# Designing a minibinder against a PilZ domain-containing protein

Target, a PilZ domain-containing protein from Eubacteriales: MLEKRKHKRLKMEHALELARLNADGTADGGVVNADILNISRGGVGFLSRKRLEVGSYYDTRISLFSREMIDAVLEIVHVEEQEKGYYYGGEFIGISDSDAVKIDIYQVFHDI

Starting binder, 64 residues: MSSREYRNEMREFVILLLRLAGGDPEEAERAGEEFIRRTRYPSLKRQMERFLEKELKRMREAQQ

Predicted starting complex, target first:
């Protein structure tokens, strides 16, 4: 259960784009857009109305406040039902040192 | 290496392991190590090694 304070944290609307990775190299759905609630160099917490499977992998693109873009592979590791949709936890499967620094800088200025 | 190039390389590695996930862990280990050997950037290699170790553990546990 999210704390009331976490539920009202600043979110990054439409900042996360996801496309599912499959063994045959295809994406079986289009690009999913999601709102980021939290981000660290280890992963993201995000909201979506779409059903995503825990244990699945996604190509992602993340838009930071300064118009910085980060591309990363993400694994879905947690899901919680919300009143309208789902809250997901995603873990980065590797992230470059430069992208990790971008996230750290962003967090300092935006407390997210 | 750009953020997209980094992701694309990791994506190909993940897809390789997804294809091998239902098979022999020793085959997955050999193929994963070969892919990592061809990867030129040390930080990316380290992250691939960590991911491979995790996935091999998962595969071996599933076969108990």
């Amino acid at each position: 259960m999210l704390e009331k304070r976490k539920h009202k944290r600043l979110k990054m609307e439409h900042a996360l784009e996801l496309a599912r990775l499959n063994a045959d190299g295809t994406a079986d759905g289009g690009v999913v857009n999601a709102d980021i609630l939290n981000i660290s160099r280890g992963g993201v917490g995000f909201l979506s109305r779409k059903r995503l499977e825990v244990g699945s992998y996604y190509d992602t693109r993340i838009s930071l406040f300064s118009r910085e873009m980060i591309d990363a592979v993400l694994e879905i590791v947690h899901v919680e039902e919300q009143e309208k949709g789902y809250y997901y936890g995603g873990e980065f499967i590797g992230i470059s040192d430069s992208d990790a620094v971008k996230i750290d800088i962003y967090q300092v200025f935006h407390d997210i | 290496m750009s953020s997209r190039e980094y992701r694309n390389e990791m994506r190909e590695f993940v897809i390789l392991l997804l294809r091998l996930a239902g098979g022999d862990p020793e085959e997955a280990e050999r193929a994963g190590e070969e892919f990592i050997r061809r990867t030129r950037y040390p930080s990316l290699k380290r992250q691939m090694e960590r991911f491979l170790e995790k996935e091999l553990k998962r595969m071996r546990e599933a076969q108990q």

The target site spans strands carrying Tyr57, Asp59, Asp71, Val73, Glu75, Ile93 and Gly94, a loop from Leu21 to Gly25, and the stretch from Ile95 to Asp99. The binder meets it with helices 1 and 3. All structures and binding outcomes here are computed, not measured.

Each mutant is made from, and compared with, the working design, meaning the best binder so far. Substitutions are always in the binder.

## The hydrophobic patch and its edges

Problem: Is V14Y+Q47I+K54N a weaker or stronger partner for the target?

Solution: Much weaker, the prediction says, with no reliable placement. Val14 originally rests against target Leu21 and Tyr57, Gln47 hydrogen-bonds to the target backbone, and Lys54 pairs with target Glu75. Crowding by tyrosine and the loss of polar partners are both plausible causes.

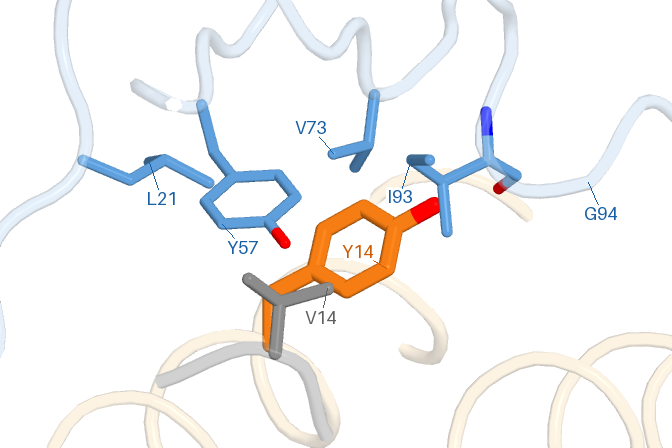
V14Y laid onto the earlier pose near target Leu21 and Tyr57, with the old side chain gray, the new orange and target residues blue. Here and below, any dashes link polar atoms that lie close in one sampled model; the discussion ignores those that don't recur across predictions.

Problem: Does S3Y+M10V strengthen or weaken the complex?

Solution: It weakens the modelled complex. Val10 keeps methionine's neighbours, target Val73, Ile93 and Gly94, but Tyr3 loses serine's hydrogen bonds to target Asp71 and Asp99. Binder Arg7 also loses its Asp71 salt bridge, so disrupted polar contacts may be responsible.

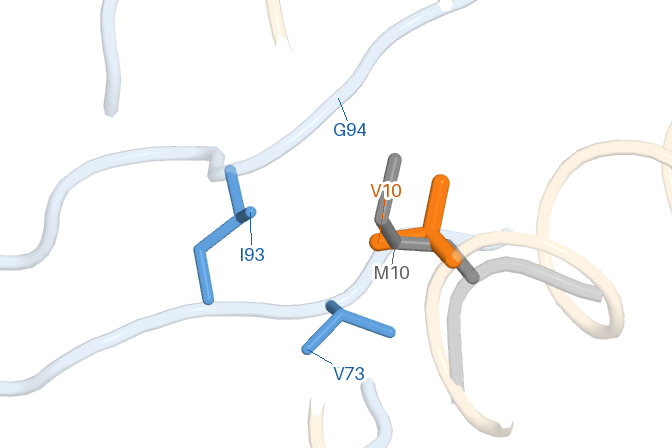
M10V beside target Val73, Ile93 and Gly94.

Problem: How would you rate M10F+F51V for binding?

Solution: Neutral, most likely, so it is not kept. Phe10 covers the same patch as methionine, while the smaller Val51 retains target Ile93 but loses Tyr57. A gain and a loss could be cancelling.

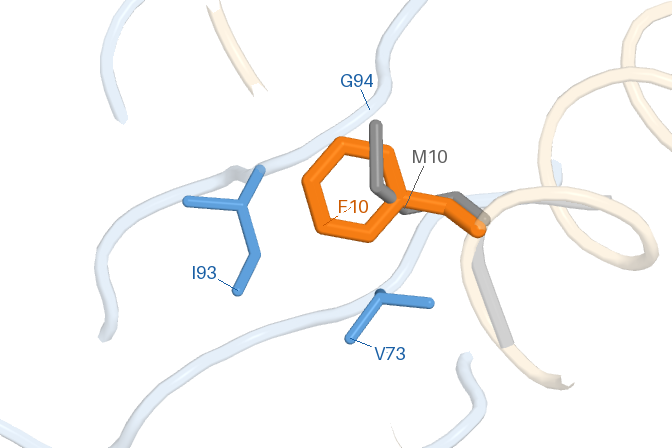
M10F beside target Val73, Ile93 and Gly94.

Problem: Would I regret ordering Q47F+R58K?

Solution: No, predicted binding improves, and this becomes the working design. Phe47 trades backbone hydrogen bonds for nonpolar contact with target Ile93 and Gly94. Lys58 gives up arginine's bonds to target Tyr57 and Glu75, only grazing Tyr57. Extra burial may help, but neither substitution is tested alone.

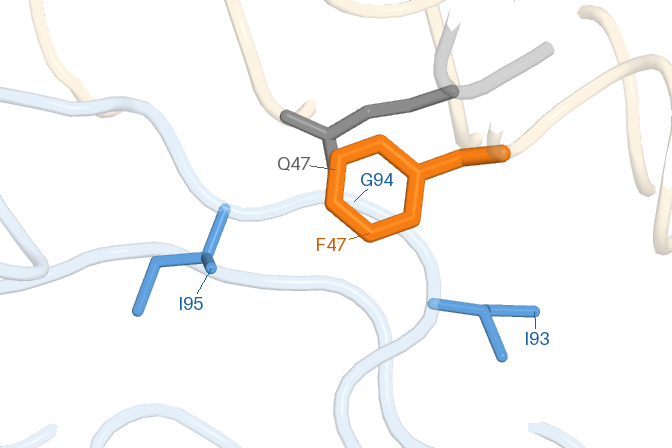
Q47F beside target Ile93, Gly94 and Ile95.

## The acidic strands and neighbouring surfaces

Problem: Is R11K+R46Y+F47Y a weaker or stronger partner?

Solution: Far weaker, in the model. Lys11 preserves the salt bridge to target Asp59, and position 46 has no steady target contact either way. Tyr47 loses target Ile93, perhaps because its hydroxyl suits that nonpolar surface poorly, though this hardly explains so large a drop.

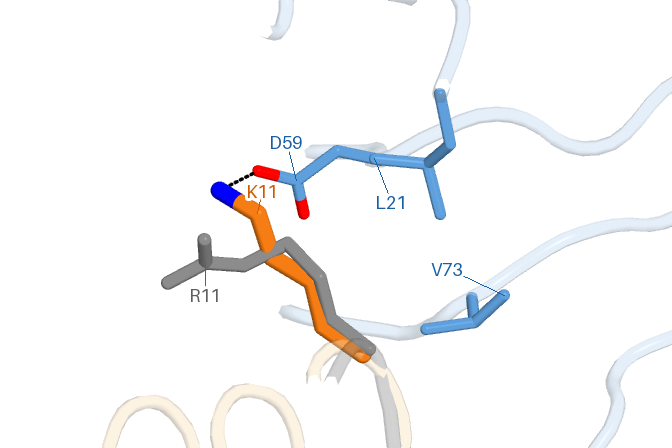
R11K near target Leu21, Asp59 and Val73.

Problem: Does R7D+F51L+K58H strengthen or weaken the complex?

Solution: It is predicted to weaken it greatly. Arg7 forms salt bridges with target Asp59 and Asp71, whereas Asp7 puts a negative charge beside Asp59, a likely source of repulsion. Leu51 also loses target Ile93, and His58 makes no lasting contact.

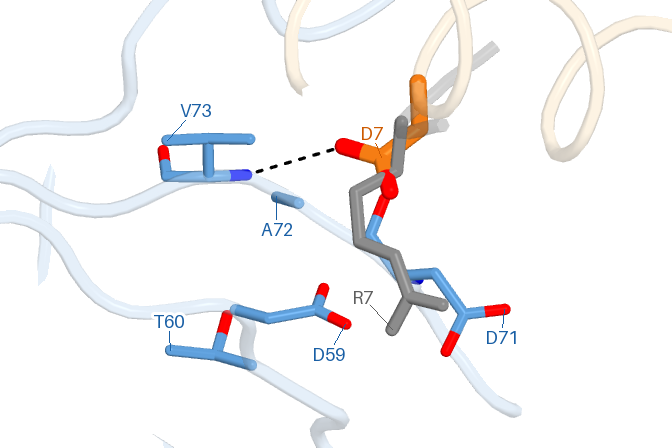
R7D near target Asp59, Thr60 and Asp71.

Problem: How does R4Y+L18V rate for binding?

Solution: Very harmful, by prediction. Tyr4 removes a positive charge near target Arg61 and hydrogen-bonds to target Asp71 through its backbone, which looks harmless. The shorter Val18 keeps target Ala23 and Tyr57 but loses Leu21 and Asn22. Either substitution could carry the cost.

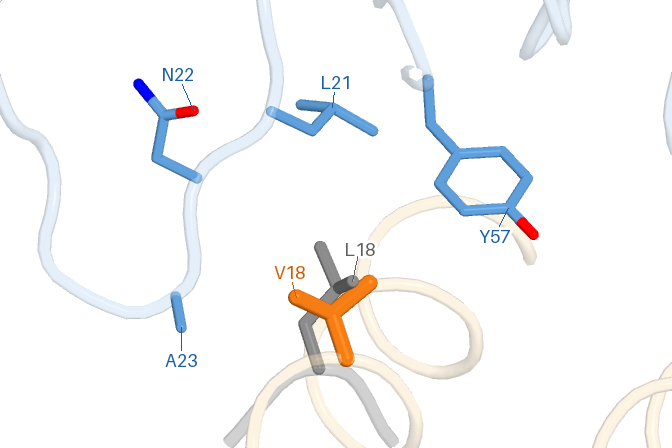
L18V near target Leu21, Asn22, Ala23 and Tyr57.

Problem: Would I regret ordering M10F+T39V+F47Q?

Solution: No, computed binding improves, and this is the new working design, with Lys58 retained. Phe10 adds target Gly94 to its Val73 and Ile93 contacts, and the restored Gln47 hydrogen-bonds to the target's Ile95 backbone. Loop position 39 stays off the interface. Binder Ser3 switches from target Asp71 to Ser96 and Ser98. Since M10F also appears in a neutral mutant, it cannot take sole credit.

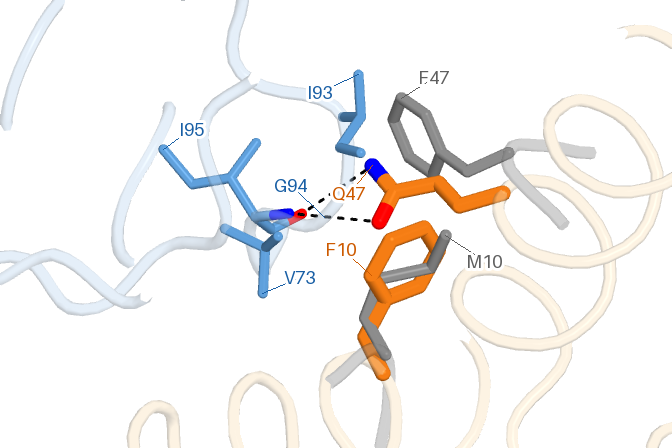
M10F+F47Q beside target Val73, Ile93, Gly94 and Ile95.

## Around the target's Tyr57, Asp59 and Ser96

Problem: Is Y6F+E55M a weaker or stronger partner?

Solution: Apparently neither, in the model, so the working design stays. Phe6 keeps target Ile95 and Ser96 and adds Gly94, suggesting the ring matters more than the hydroxyl. Met55 loses glutamate's hydrogen bond to target Tyr57, while binder Lys58 gains a possibly compensating salt bridge to target Glu75.

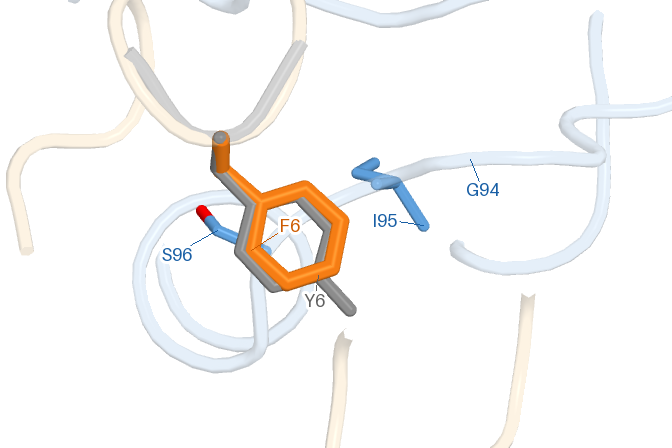
Y6F beside target Gly94, Ile95 and Ser96.

Problem: Does R4V+R11Y+K58R strengthen or weaken the complex?

Solution: It sharply weakens the predicted complex. Tyr11 still lies against target Leu21 and Asp59 but cannot form arginine's salt bridge. Val4 only skims the target, and Arg58 lacks the hydrogen bond Lys58 now makes to target Tyr57. Removing positive charge near the acidic strands probably contributes.

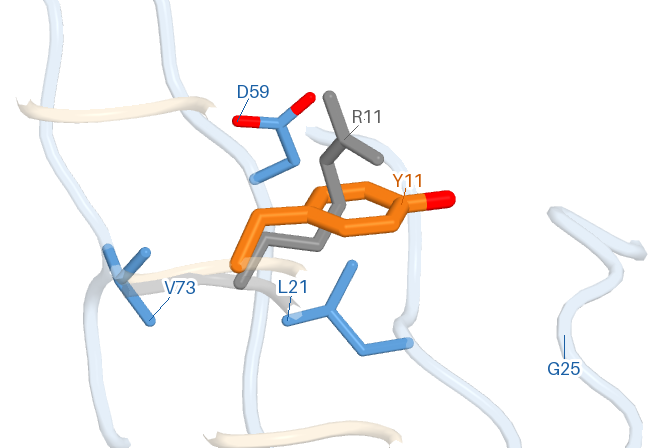
R11Y near target Leu21, Asp59 and Val73.

Problem: How would you rate F51H+E55A for binding?

Solution: Harmful, the model suggests. His51 keeps target Tyr57 and Ile93 and hydrogen-bonds to Tyr57, while Ala55 loses its own bond to that residue. Because E55M is tolerated alongside Y6F, the more polar ring at 51 is the likelier cause.

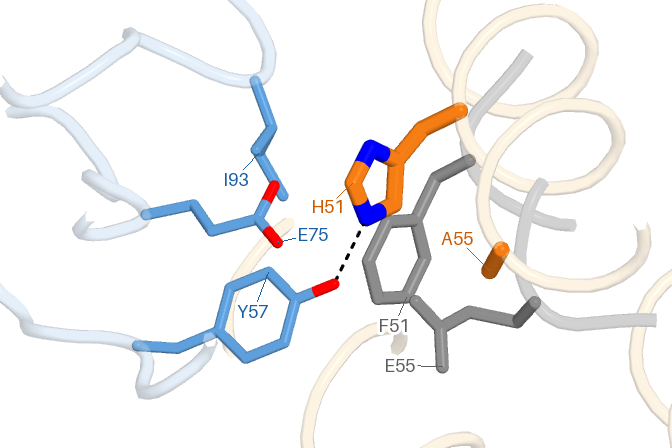
F51H+E55A near target Tyr57, Glu75 and Ile93.

Problem: Would I regret ordering R4N+R7E+S43G?

Solution: Probably; predicted binding is much worse, and no convincing arrangement emerges. Glu7 reverses the charge that pairs with target Asp71, and Asn4 removes another positive charge. Glycine at 43, where serine only brushes target Asp97, could also loosen helix 3.

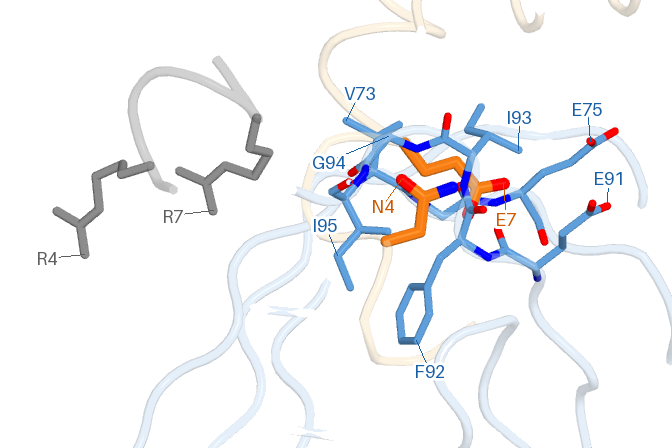
R7E+R4N laid onto the earlier pose, with target Val73, Glu75 and Ile93 drawn.

Problem: Is R7Q+F51Y+K58H a weaker or stronger partner?

Solution: Much weaker, according to the model. Gln7 hydrogen-bonds to the target backbone at Thr60 and Ala72 but loses the Asp71 salt bridge, suggesting that neutral bonds cannot replace the charge. However, Tyr51 also adds a hydroxyl near target Tyr57 and Ile93, and His58 loses the bond to Tyr57.

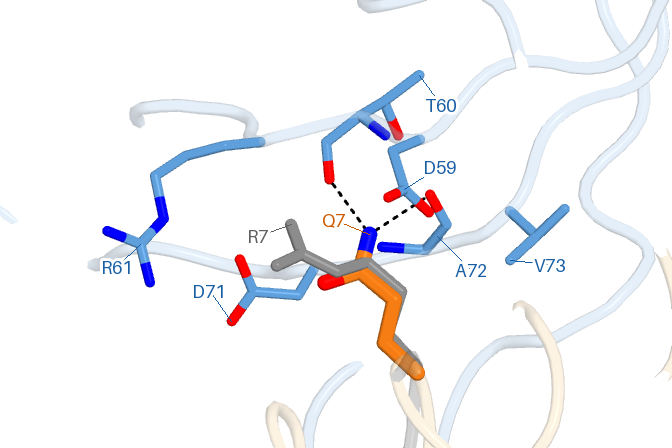
R7Q near target Asp59, Thr60, Asp71 and Ala72.

## Along helix 1 and across to helix 3

Problem: Does L18Q+R19V strengthen or weaken the complex?

Solution: Neither, by prediction, and it is not adopted. Gln18 keeps target Ala23 and Tyr57 but loses Leu21 and Asn22. Val19 touches Ala23 without arginine's hydrogen bond to its backbone. These loop contacts seem dispensable, so their loss alone is unlikely to explain the R4Y+L18V result.

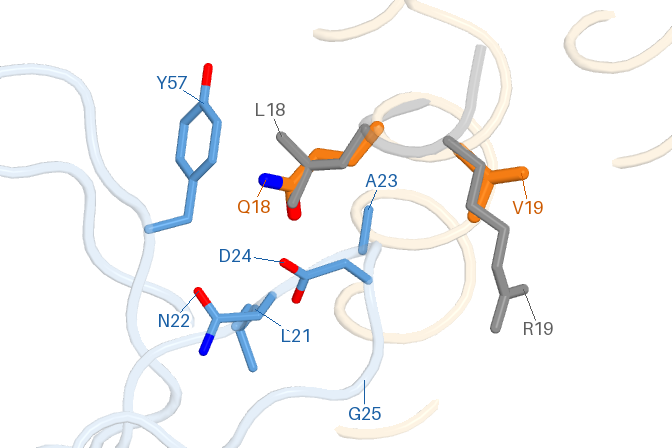
L18Q+R19V near target Leu21, Asn22, Ala23 and Tyr57.

Problem: How does R7Y+L18Y rate for binding?

Solution: Very harmful, the computation suggests. Tyr7 hydrogen-bonds to target Asp59 but gives up the Asp71 salt bridge and the Thr60 backbone bond, even as binder Arg4 picks up Asp71. Tyr18 loses target Leu21. Lost charge and added bulk may both matter.

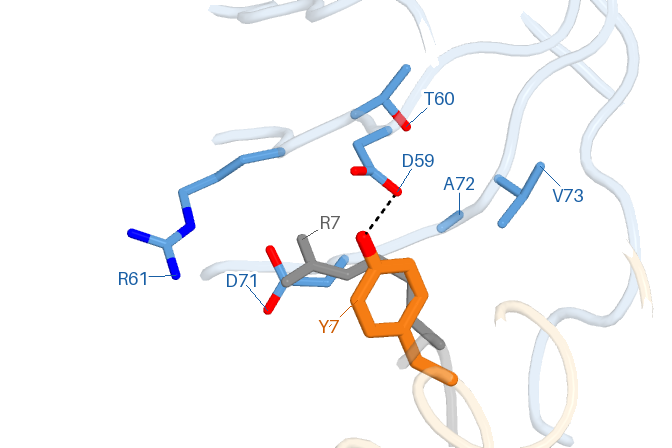
R7Y near target Asp59, Thr60 and Asp71.

Problem: Would I regret ordering V14I+L18Y?

Solution: Probably, as expected binding falls steeply. Ile14 leaves target Leu21 for Val73 and Ile93, keeping Tyr57, and Tyr18 loses target Asn22. Binder Ser3 and Arg7 lose hydrogen bonds farther away, hinting that the larger side chains shift helix 1.

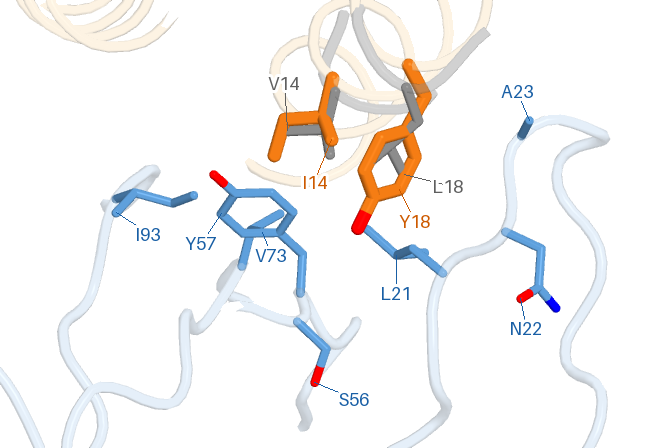
L18Y+V14I near target Leu21, Ala23, Tyr57 and Ile93.

Problem: Is S3T+V14T+Q47M a weaker or stronger partner?

Solution: Far weaker, the model indicates. Thr3 loses serine's hydrogen bonds to target Ser96, Ser98 and Asp99. Thr14 keeps valine's contacts but brings a hydroxyl to target Leu21 and Tyr57. Met47 exchanges the bond to target Ile95 for contact with Ile93. These modest changes may add up.

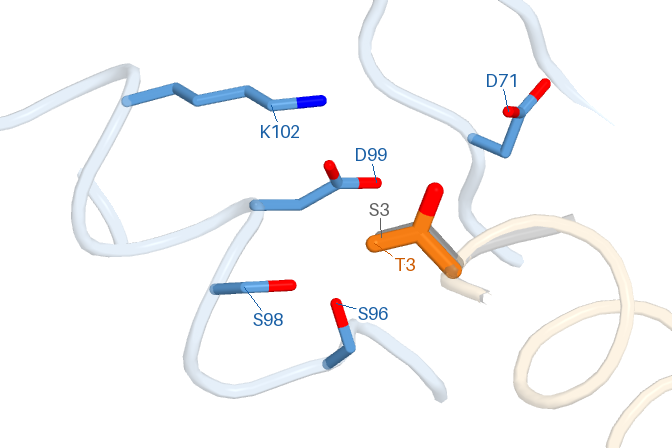
S3T near target Ser96, Ser98 and Asp99.

Problem: Does Y6F+K54F strengthen or weaken the complex?

Solution: Neither, as modelled, so the working design stands. Phe6 again lies along target Gly94, Ile95 and Ser96. Phe54 loses the salt bridge to target Glu75 and finds no steady partner, suggesting this charge pair contributes little.

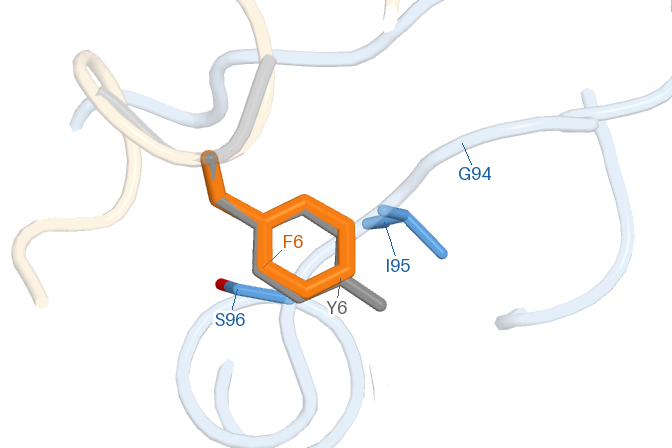
Y6F against target Gly94, Ile95 and Ser96.

Problem: How would you rate V14E+L18M for binding?

Solution: Severely harmful, by prediction, with no dependable binding position. Both original residues contact target Leu21 and Tyr57. Methionine remains nonpolar, so forcing charged Glu14 against this surface is the likelier problem.

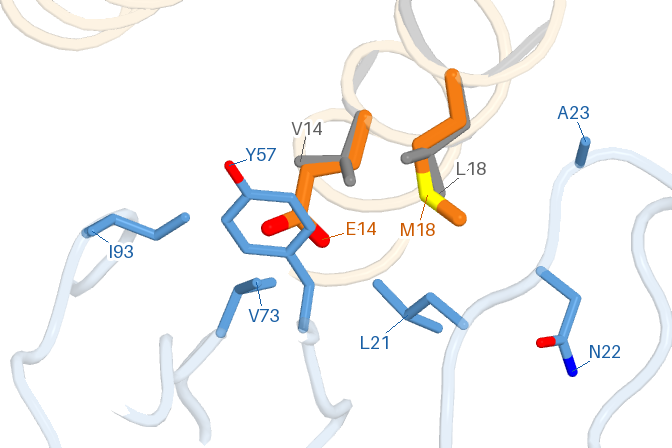
V14E+L18M laid onto the earlier pose near target Leu21, Ala23 and Tyr57.

## The whole interface

The best design carries M10F+T39V+R58K. It is predicted to bind far better than the start, with a confidently modelled interface.

Final binder: MSSREYRNEFREFVILLLRLAGGDPEEAERAGEEFIRRVRYPSLKRQMERFLEKELKKMREAQQ

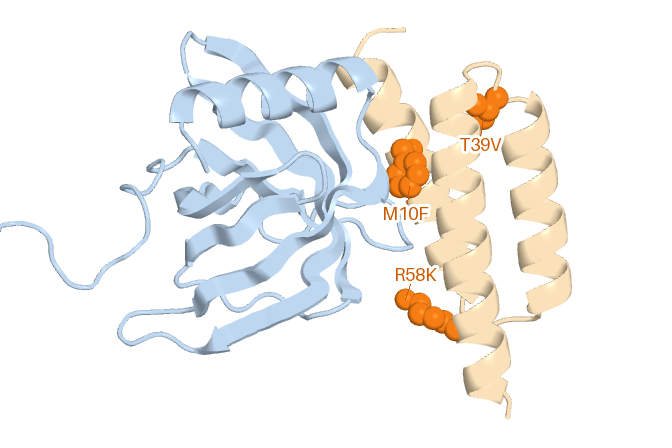
The final complex, with the target pale blue, the binder pale orange and side chains that differ from the start as orange spheres.

What does this target want? Every mutant combines substitutions, so each preference is an inference. The predictions favor positive charge facing target Asp59 and Asp71, supplied by binder Arg7 and Arg11. Every mutant replacing either fares much worse, as does every one replacing Arg4, despite its closeness to target Arg61.

They also favor a nonpolar centre: Phe10 over target Val73, Ile93 and Gly94, compact Val14 against Leu21 and Tyr57, and Phe51 against Tyr57 and Ile93. Around it, they favor small, hydrogen-bonding Ser3 near target Ser96 to Asp99, and an aromatic ring at binder position 6. Gln47 reaches the target backbone, though phenylalanine also serves. Binder positions 19, 54 and 55 appear more forgiving, and 18 accepts leucine or glutamine.

The predictions argue against acidic or neutral residues at binder position 7, extra bulk or polarity at 14, tyrosine at 18 and polar rings at 51.